The target is a CENP-V/GFA domain-containing protein from Burkholderiales, and the sequence used here may be a single domain of it.

Target sequence: MKPLLAGGCLCGAVHYSVKDEFIYALNCHCSNCRRATGSAFKPFAGIERDKLCITQGKDNLLIFGDERASHDVHCKTCGSLMFSVVRHGEFVHVTLGTLTDTPTIRPTAHIFVGSKAAWHAITDQLPQHEEFD

The site combines hydrophobic patches on the target's strands with a cysteine-rich stretch and the acidic end of the chain. The binder is a nanobody (VHH).

Starting sequence: QWQLVESGGGLVQAGGSLRLSCTASGFTRPPSIMGWYRQTAGNEREWVALIFFSGGAYYADSVKGRFTISRDNAKNTVYLQMNSLKPEDTAVYYCTAVIASDGSIDEYQYWGQGTPVTVSS

Computed backbone of the complex, before any changes:
Amino acid sequence: MKPLLAGGCLCGAVHYSVKDEFIYALNCHCSNCRRATGSAFKPFAGIERDKLCITQGKDNLLIFGDERASHDVHCKTCGSLMFSVVRHGEFVHVTLGTLTDTPTIRPTAHIFVGSKAAWHAITDQLPQHEEFD
Amino acid sequence: QWQLVESGGGLVQAGGSLRLSCTASGFTRPPSIMGWYRQTAGNEREWVALIFFSGGAYYADSVKGRFTISRDNAKNTVYLQMNSLKPEDTAVYYCTAVIASDGSIDEYQYWGQGTPVTVSS
Repeated sequence: MKPLLAGGCLCGAVHYSVKDEFIYALNCHCSNCRRATGSAFKPFAGIERDKLCITQGKDNLLIFGDERASHDVHCKTCGSLMFSVVRHGEFVHVTLGTLTDTPTIRPTAHIFVGSKAAWHAITDQLPQHEEFD
Repeated sequence: QWQLVESGGGLVQAGGSLRLSCTASGFTRPPSIMGWYRQTAGNEREWVALIFFSGGAYYADSVKGRFTISRDNAKNTVYLQMNSLKPEDTAVYYCTAVIASDGSIDEYQYWGQGTPVTVSS
């Protein structure tokens, strides 16, 4: 049986589960990701949408963006950015910091480093791409 | 006026091979991701393989080890080498391209018209 990973928002109103079957993981330094998270970058992992399930608080979501394009899913109460829906709903990008269980995947690259925060230094040896990899 | 032009579909016996091609033209920048989806009659379109501009290739579980995606960035062309074909692989295969810019919110996905693949038993 493939393990399910648990995740959720800061305040505990929203819980989700996701299979430990992520396809890719990246550190995104784009300006939107920095502002959406309030952080130097957004570490995220991509997986098929049907492998993620909201297990609690489905009525406590705040959606930001155009549902016909990609959009972000936040907790309405505390604002945690838990995941983004992309590619017409076929995939989600899970914000890794909202997982409470540790996934097996690790980020393999930094993307959009042309928008990297000037106050942050990348110190690992991962490849760095100016735009989406 | 962008285009995604697929080729290489057809009829093949189970256990055989096909190679699909898709050439992207008319985009204002090279697609960040190219790849293949497929659709059987009466079902939703499903993901098959994706390849990032840098060459990172990813596969659906149902095709891992049998299909290989590759990309020639100088030609803006993506290829899908399909080996050990099964009747379950019968579908219309659609090329896709994704243009992403500074953030996930600005991601746009484009589709080719599809190329039929039939695998006979």

Numbering is sequential along each chain. Initially, the binder's framework rests on target Ile23, Glu90 and Phe91, while CDR2 meets target Tyr24, Phe132 and Asp133. CDR3 reaches target Cys30, Phe64, Ser70 and Arg87.

All structures, and every verdict on whether binding rises, falls or holds, are computed rather than measured. Each variant is built on and compared with the best design so far, called the reference.

## Variant 1: F52K and D102V

Together, F52K and D102V give a large predicted loss. In the reference, CDR2's Phe52 lies against target Tyr24, Phe132 and Asp133, while CDR3's Asp102 touches target Cys30 and hydrogen-bonds to Ser31. The variant cannot be placed reliably, so its contacts are unknown. Losing either the aromatic packing or the hydrogen bonds could be responsible.

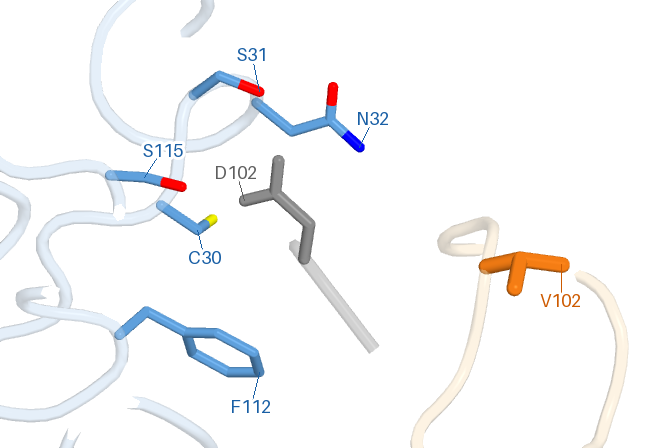
D102V near target Cys30, Ser31 and Asn32, with the old side chain in gray, the new one in orange and target residues in blue. Each close-up shows one of several predicted models, with close polar atoms joined by dashes; some don't hold up in repeat predictions, and the text doesn't count them.

## Variant 2: S54R and S101Y

The pair S54R and S101Y is predicted to stabilize the complex greatly. In CDR2, Ser54 contacts only target Asp133. Arginine keeps the backbone hydrogen bond there and extends to target His129, adding packing and a hydrogen bond. Its charge may also suit the acidic chain end.

Binder position 101 only grazes target Phe112 as either serine or tyrosine, although nearby Ser104 and Ile105 gain contacts along target Ser70 to Asp72. Arginine offers the more direct explanation, but neither mutation is tested alone. Both are carried forward.

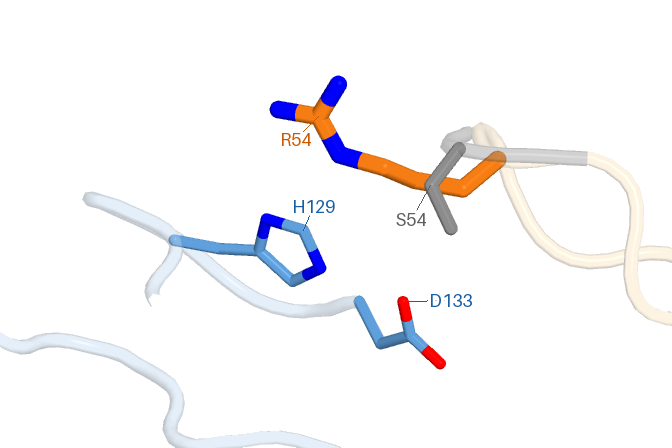
S54R with target His129 and Asp133.

## Variant 3: Y101S and G103K

Combining the reversion Y101S with G103K brings a large predicted loss. Binder position 101 remains marginal to the interface. Binder Gly103, however, sits close to target Cys28, Lys42, Phe44 and His93, among others, and lysine instead brushes target Cys30, Ser31, Phe112 and Ser115. Binder Asp102 and Ser104 lose their hydrogen bonds to target Asn32 and Asp72. A long side chain probably forces the loop to rearrange, though the reversion may contribute too.

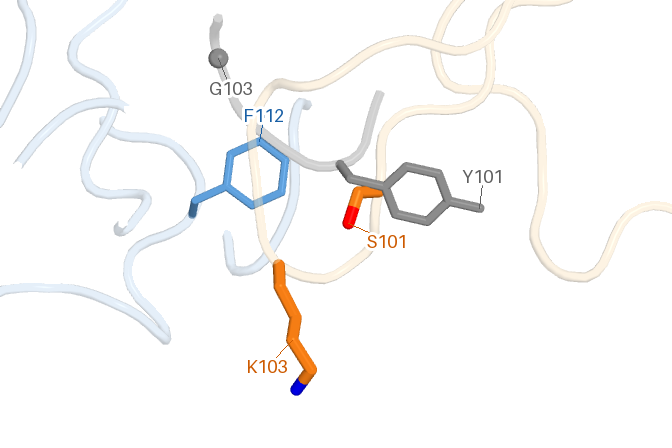
G103K and Y101S with target Phe112.

## Variant 4: D102N and Q109Y

D102N with Q109Y yields a predicted gain. Near the end of CDR3, Gln109 touches only target His88, whereas tyrosine spreads across target Arg87, His88 and Glu90 and hydrogen-bonds to the glutamate. A broad ring with a polar tip seems well matched to that surface.

Binder Asn102 still sits against target Cys30 and Asn32 but lacks aspartate's hydrogen bond to Asn32, which now bonds to binder Asp106. Some contacts elsewhere disappear, including the salt bridge from binder Asp61 to target Lys51. The two mutations' shares cannot be separated here, and both enter the reference.

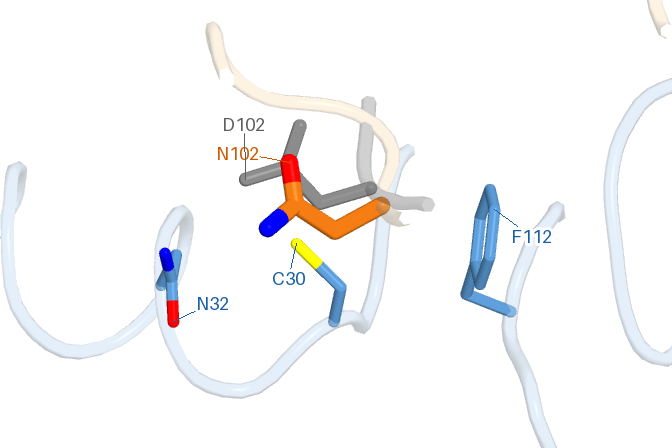
D102N beside target Cys30, Asn32 and Phe112.

## Variant 5: F52L

On its own, F52L is predicted to destabilize the complex. Leucine keeps the contact with target Asp133 but gives up those with Tyr24 and Phe132. Hydrophobicity alone is apparently insufficient: the larger, flat phenylalanine ring is probably needed to reach both aromatic partners.

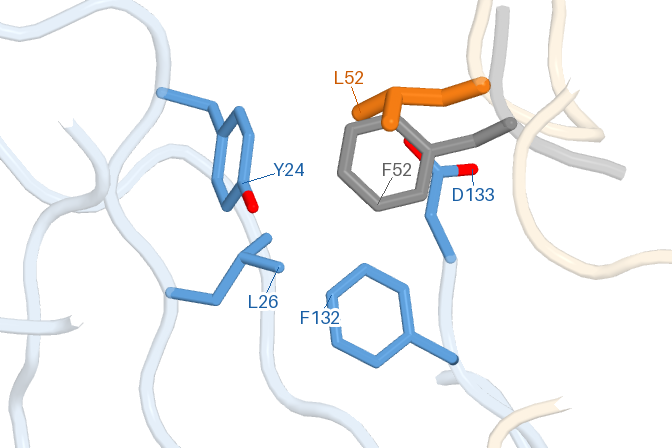
F52L among target Tyr24, Leu26, Phe132 and Asp133.

## Variant 6: F52L and N102D

When F52L is paired with N102D, the predicted loss is large. Binder Leu52 hardly reaches target Tyr24 or Asp133. Binder Asp102 regains its hydrogen bond to target Asn32, while binder Asp106 loses its own. Since this fares worse than F52L alone, asparagine appears preferable at 102, perhaps because it leaves that partner available to Asp106.

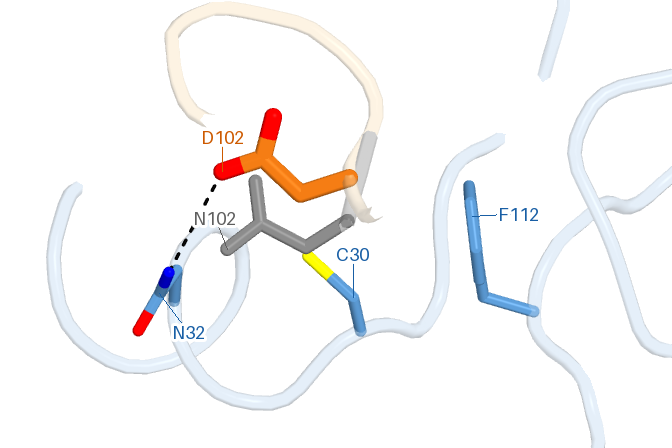
N102D with target Cys30, Asn32 and Phe112.

## Variant 7: I105R

I105R in CDR3 produces a predicted loss. Isoleucine nestles against target Phe64, Ser70, His71 and Asp72. Arginine still touches the first three and forms a salt bridge with Asp72, so the contacts do not readily explain the result. Possibly the ion pair fails to repay the cost of stripping water from the charges, or a branched hydrophobe simply fits better.

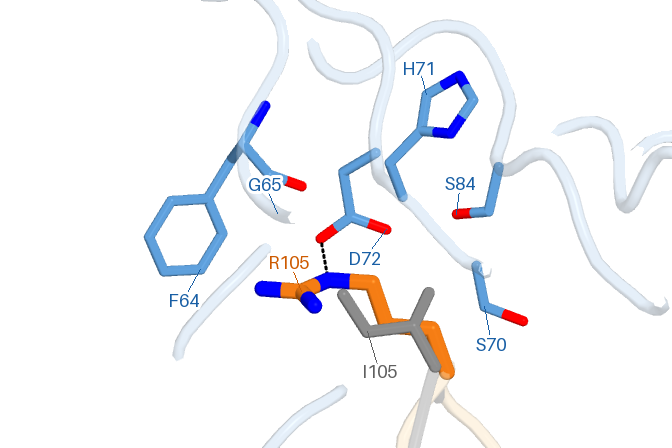
I105R with target Phe64, Ser70, His71 and Asp72.

## Variant 8: S104R

S104R is predicted to destabilize the complex severely. The binder's small serine lightly touches target Cys30, Asn32, Cys33 and Asp72. Arginine makes a salt bridge with that aspartate, but its CDR3 neighbours Asn102, Ile105 and Glu107 lose packing against target Asn32, Asp72 and Val86, respectively. The likely lesson is that fitting in a bulky residue costs the loop more than the new interaction returns.

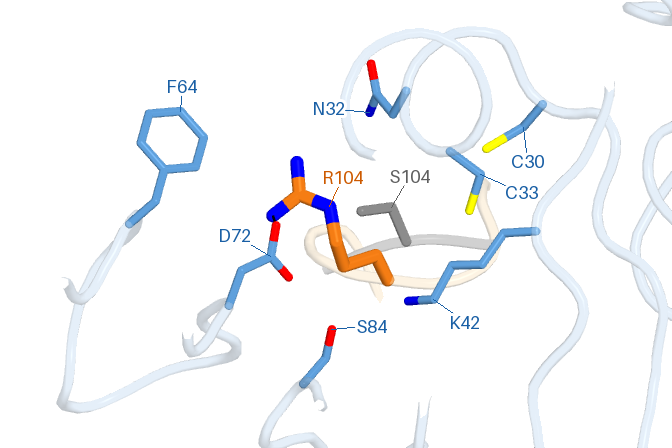
S104R near target Cys30, Asn32, Cys33 and Asp72.

## Variant 9: F52Y and V98Q

F52Y and V98Q together cause a large predicted loss. The whole binder shifts, and its residue 52 leaves target Tyr24, Phe132 and Asp133 for Arg87 and Phe91. Binder Val98 rests on target Arg87 in the reference, but glutamine only skims it. The salt bridge from binder Arg29 to target Glu131 also goes. Both mutations add polar groups to nonpolar side chains that pack against the target, and either might upset the original fit.

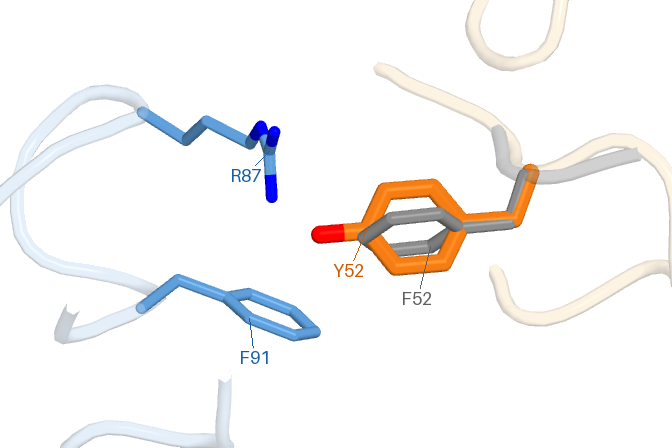
F52Y with target Arg87 and Phe91.

## Variant 10: P30R

P30R in CDR1 gives a predicted gain. Proline has no lasting contact with the target, whereas arginine forms a salt bridge with target Glu131. Binder Arg54 and Gly55 also pick up backbone hydrogen bonds to target Asp133, although Arg54 lets go of target His129. The positive charge plausibly helps because it complements the acidic chain end without replacing a side chain that already packs there. Removing proline may also free the loop. This becomes the reference.

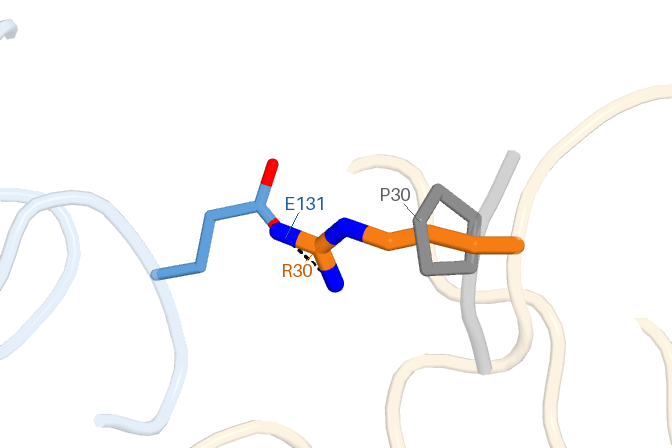
P30R with target Glu131.

## Variant 11: R30H and F53H

Introducing R30H and F53H is predicted to destabilize the complex. Binder His30 loses the salt bridge to target Glu131, as might be expected of a shorter, mostly neutral side chain. Binder His53 lacks the backbone hydrogen bond that Phe53 makes to target Asp133. Either change could account for the result.

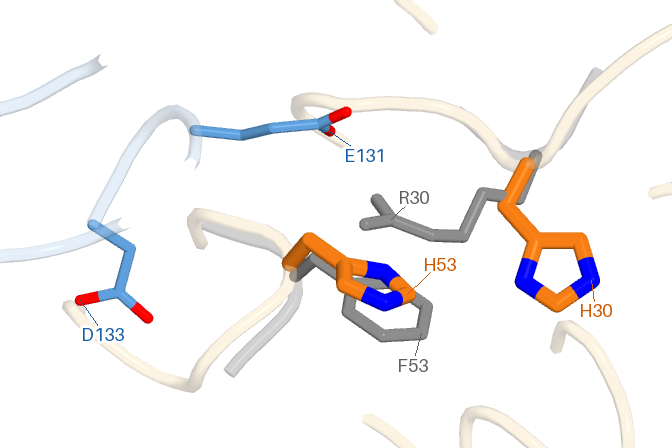
R30H and F53H with target Glu131 and Asp133.

## Variant 12: G56D and G103D

With G56D and G103D, there is a large predicted loss. Binder Asp103 looks productive: where glycine makes only light contact, it presses against target Cys28 and Phe44, pairs with Lys42 and makes a backbone hydrogen bond to His93. However, binder Asn102 comes away from target Asn32.

In CDR2, Asp56 loses glycine's backbone hydrogen bond to target Asp133, and binder Arg54 and Gly55 lose theirs too. An acid here may repel the target's chain end or distort a turn that needs glycine. The blame cannot be assigned to one mutation.

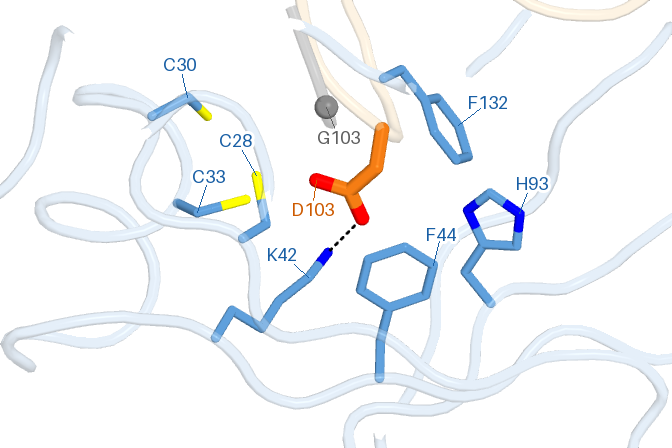
G103D among target Cys28, Lys42, Phe44 and His93.

## Variant 13: F52L and N102D with Arg30 present

Applied to the current reference, F52L and N102D again give a large predicted loss. Binder Phe52 contacts target Tyr24, Leu26, Phe132 and Asp133, of which leucine retains only Asp133. Binder Asp102 once more bonds to target Asn32 as binder Asp106 releases it. Having Arg30 in CDR1 evidently does not make this pair tolerable.

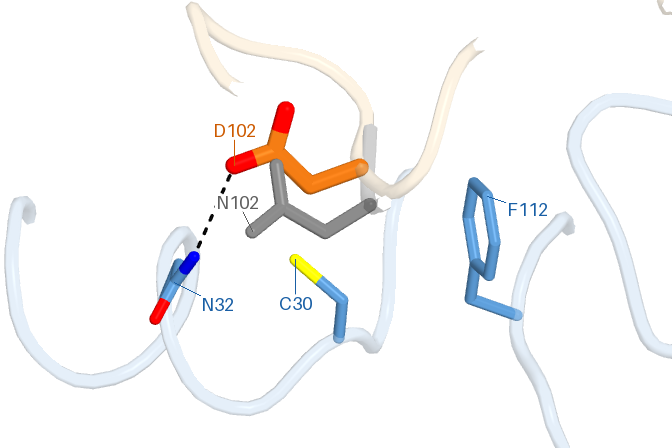
N102D alongside target Cys30, Asn32 and Phe112.

## Variant 14: I33L and N102D

I33L plus N102D is predicted to destabilize the complex greatly. In CDR1, isoleucine and leucine both touch target Phe132. Binder residue 102 changes partners, leaving target Asn32 to lie against Phe112 and hydrogen-bond to Ser31 and Ser115. Meanwhile, binder Ile105 loses target Ser70, and CDR2 loses backbone hydrogen bonds to target Asp133. This fits a preference for asparagine at 102, although leucine's different shape may also matter.

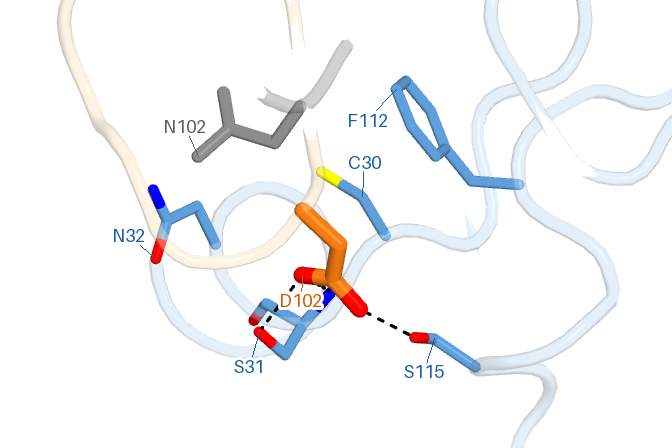
N102D with target Cys30, Ser31, Asn32, Phe112 and Ser115.

## Variant 15: I105Q

I105Q results in a predicted loss. Glutamine stays against target Ser70 and His71 and hydrogen-bonds to the backbone of Phe64, but loses isoleucine's packing against Phe64 and Asp72. Taken with I105R, this suggests that a compact hydrophobic side chain is worth more here than an added polar interaction.

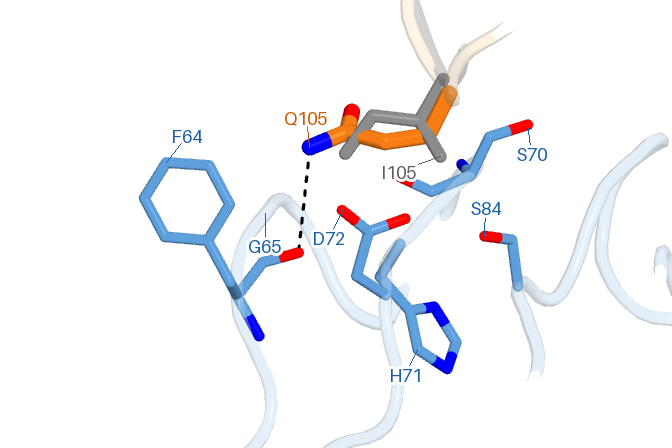
I105Q with target Phe64, Ser70, His71 and Asp72.

## The best design and what the target wants

Variant 10 is the best overall. It carries P30R, S54R, S101Y, D102N and Q109Y, and shows a large predicted gain over the start with a confidently modelled interface.

Final sequence: QWQLVESGGGLVQAGGSLRLSCTASGFTRRPSIMGWYRQTAGNEREWVALIFFRGGAYYADSVKGRFTISRDNAKNTVYLQMNSLKPEDTAVYYCTAVIAYNGSIDEYYYWGQGTPVTVSS

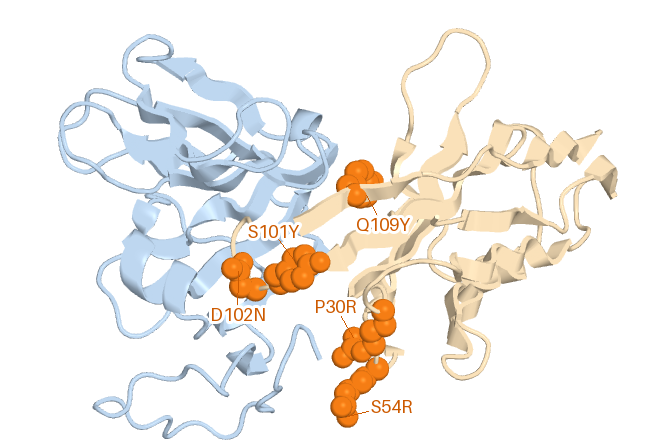
The final complex, with the target in pale blue, the binder in pale orange and side chains that differ from the start as orange spheres.

The predictions favor phenylalanine at binder position 52, spanning target Tyr24, Leu26 and Phe132. Binder Trp47, Leu50 and Tyr58 extend that hydrophobic surface over target Ile23 and Phe91, though they are never varied. Toward target Glu131 and Asp133, the favored binder presents arginine at 30, probably arginine at 54, and a CDR2 backbone from 53 to 56 that is free to make hydrogen bonds.

In CDR3, the predictions favor neutral asparagine at 102, small residues at 104 and probably 103, and isoleucine at 105. Tyrosine at 109 appears to suit target Arg87, His88 and Glu90, though it is never tested alone.

They argue against shrinking the binder's Phe52, crowding the middle of CDR3 or making position 105 polar, and more tentatively against an acid at 56. A new salt bridge is favored at a previously idle CDR1 position, but every variant that places one on a mutated residue at 103 to 105 shows a predicted loss.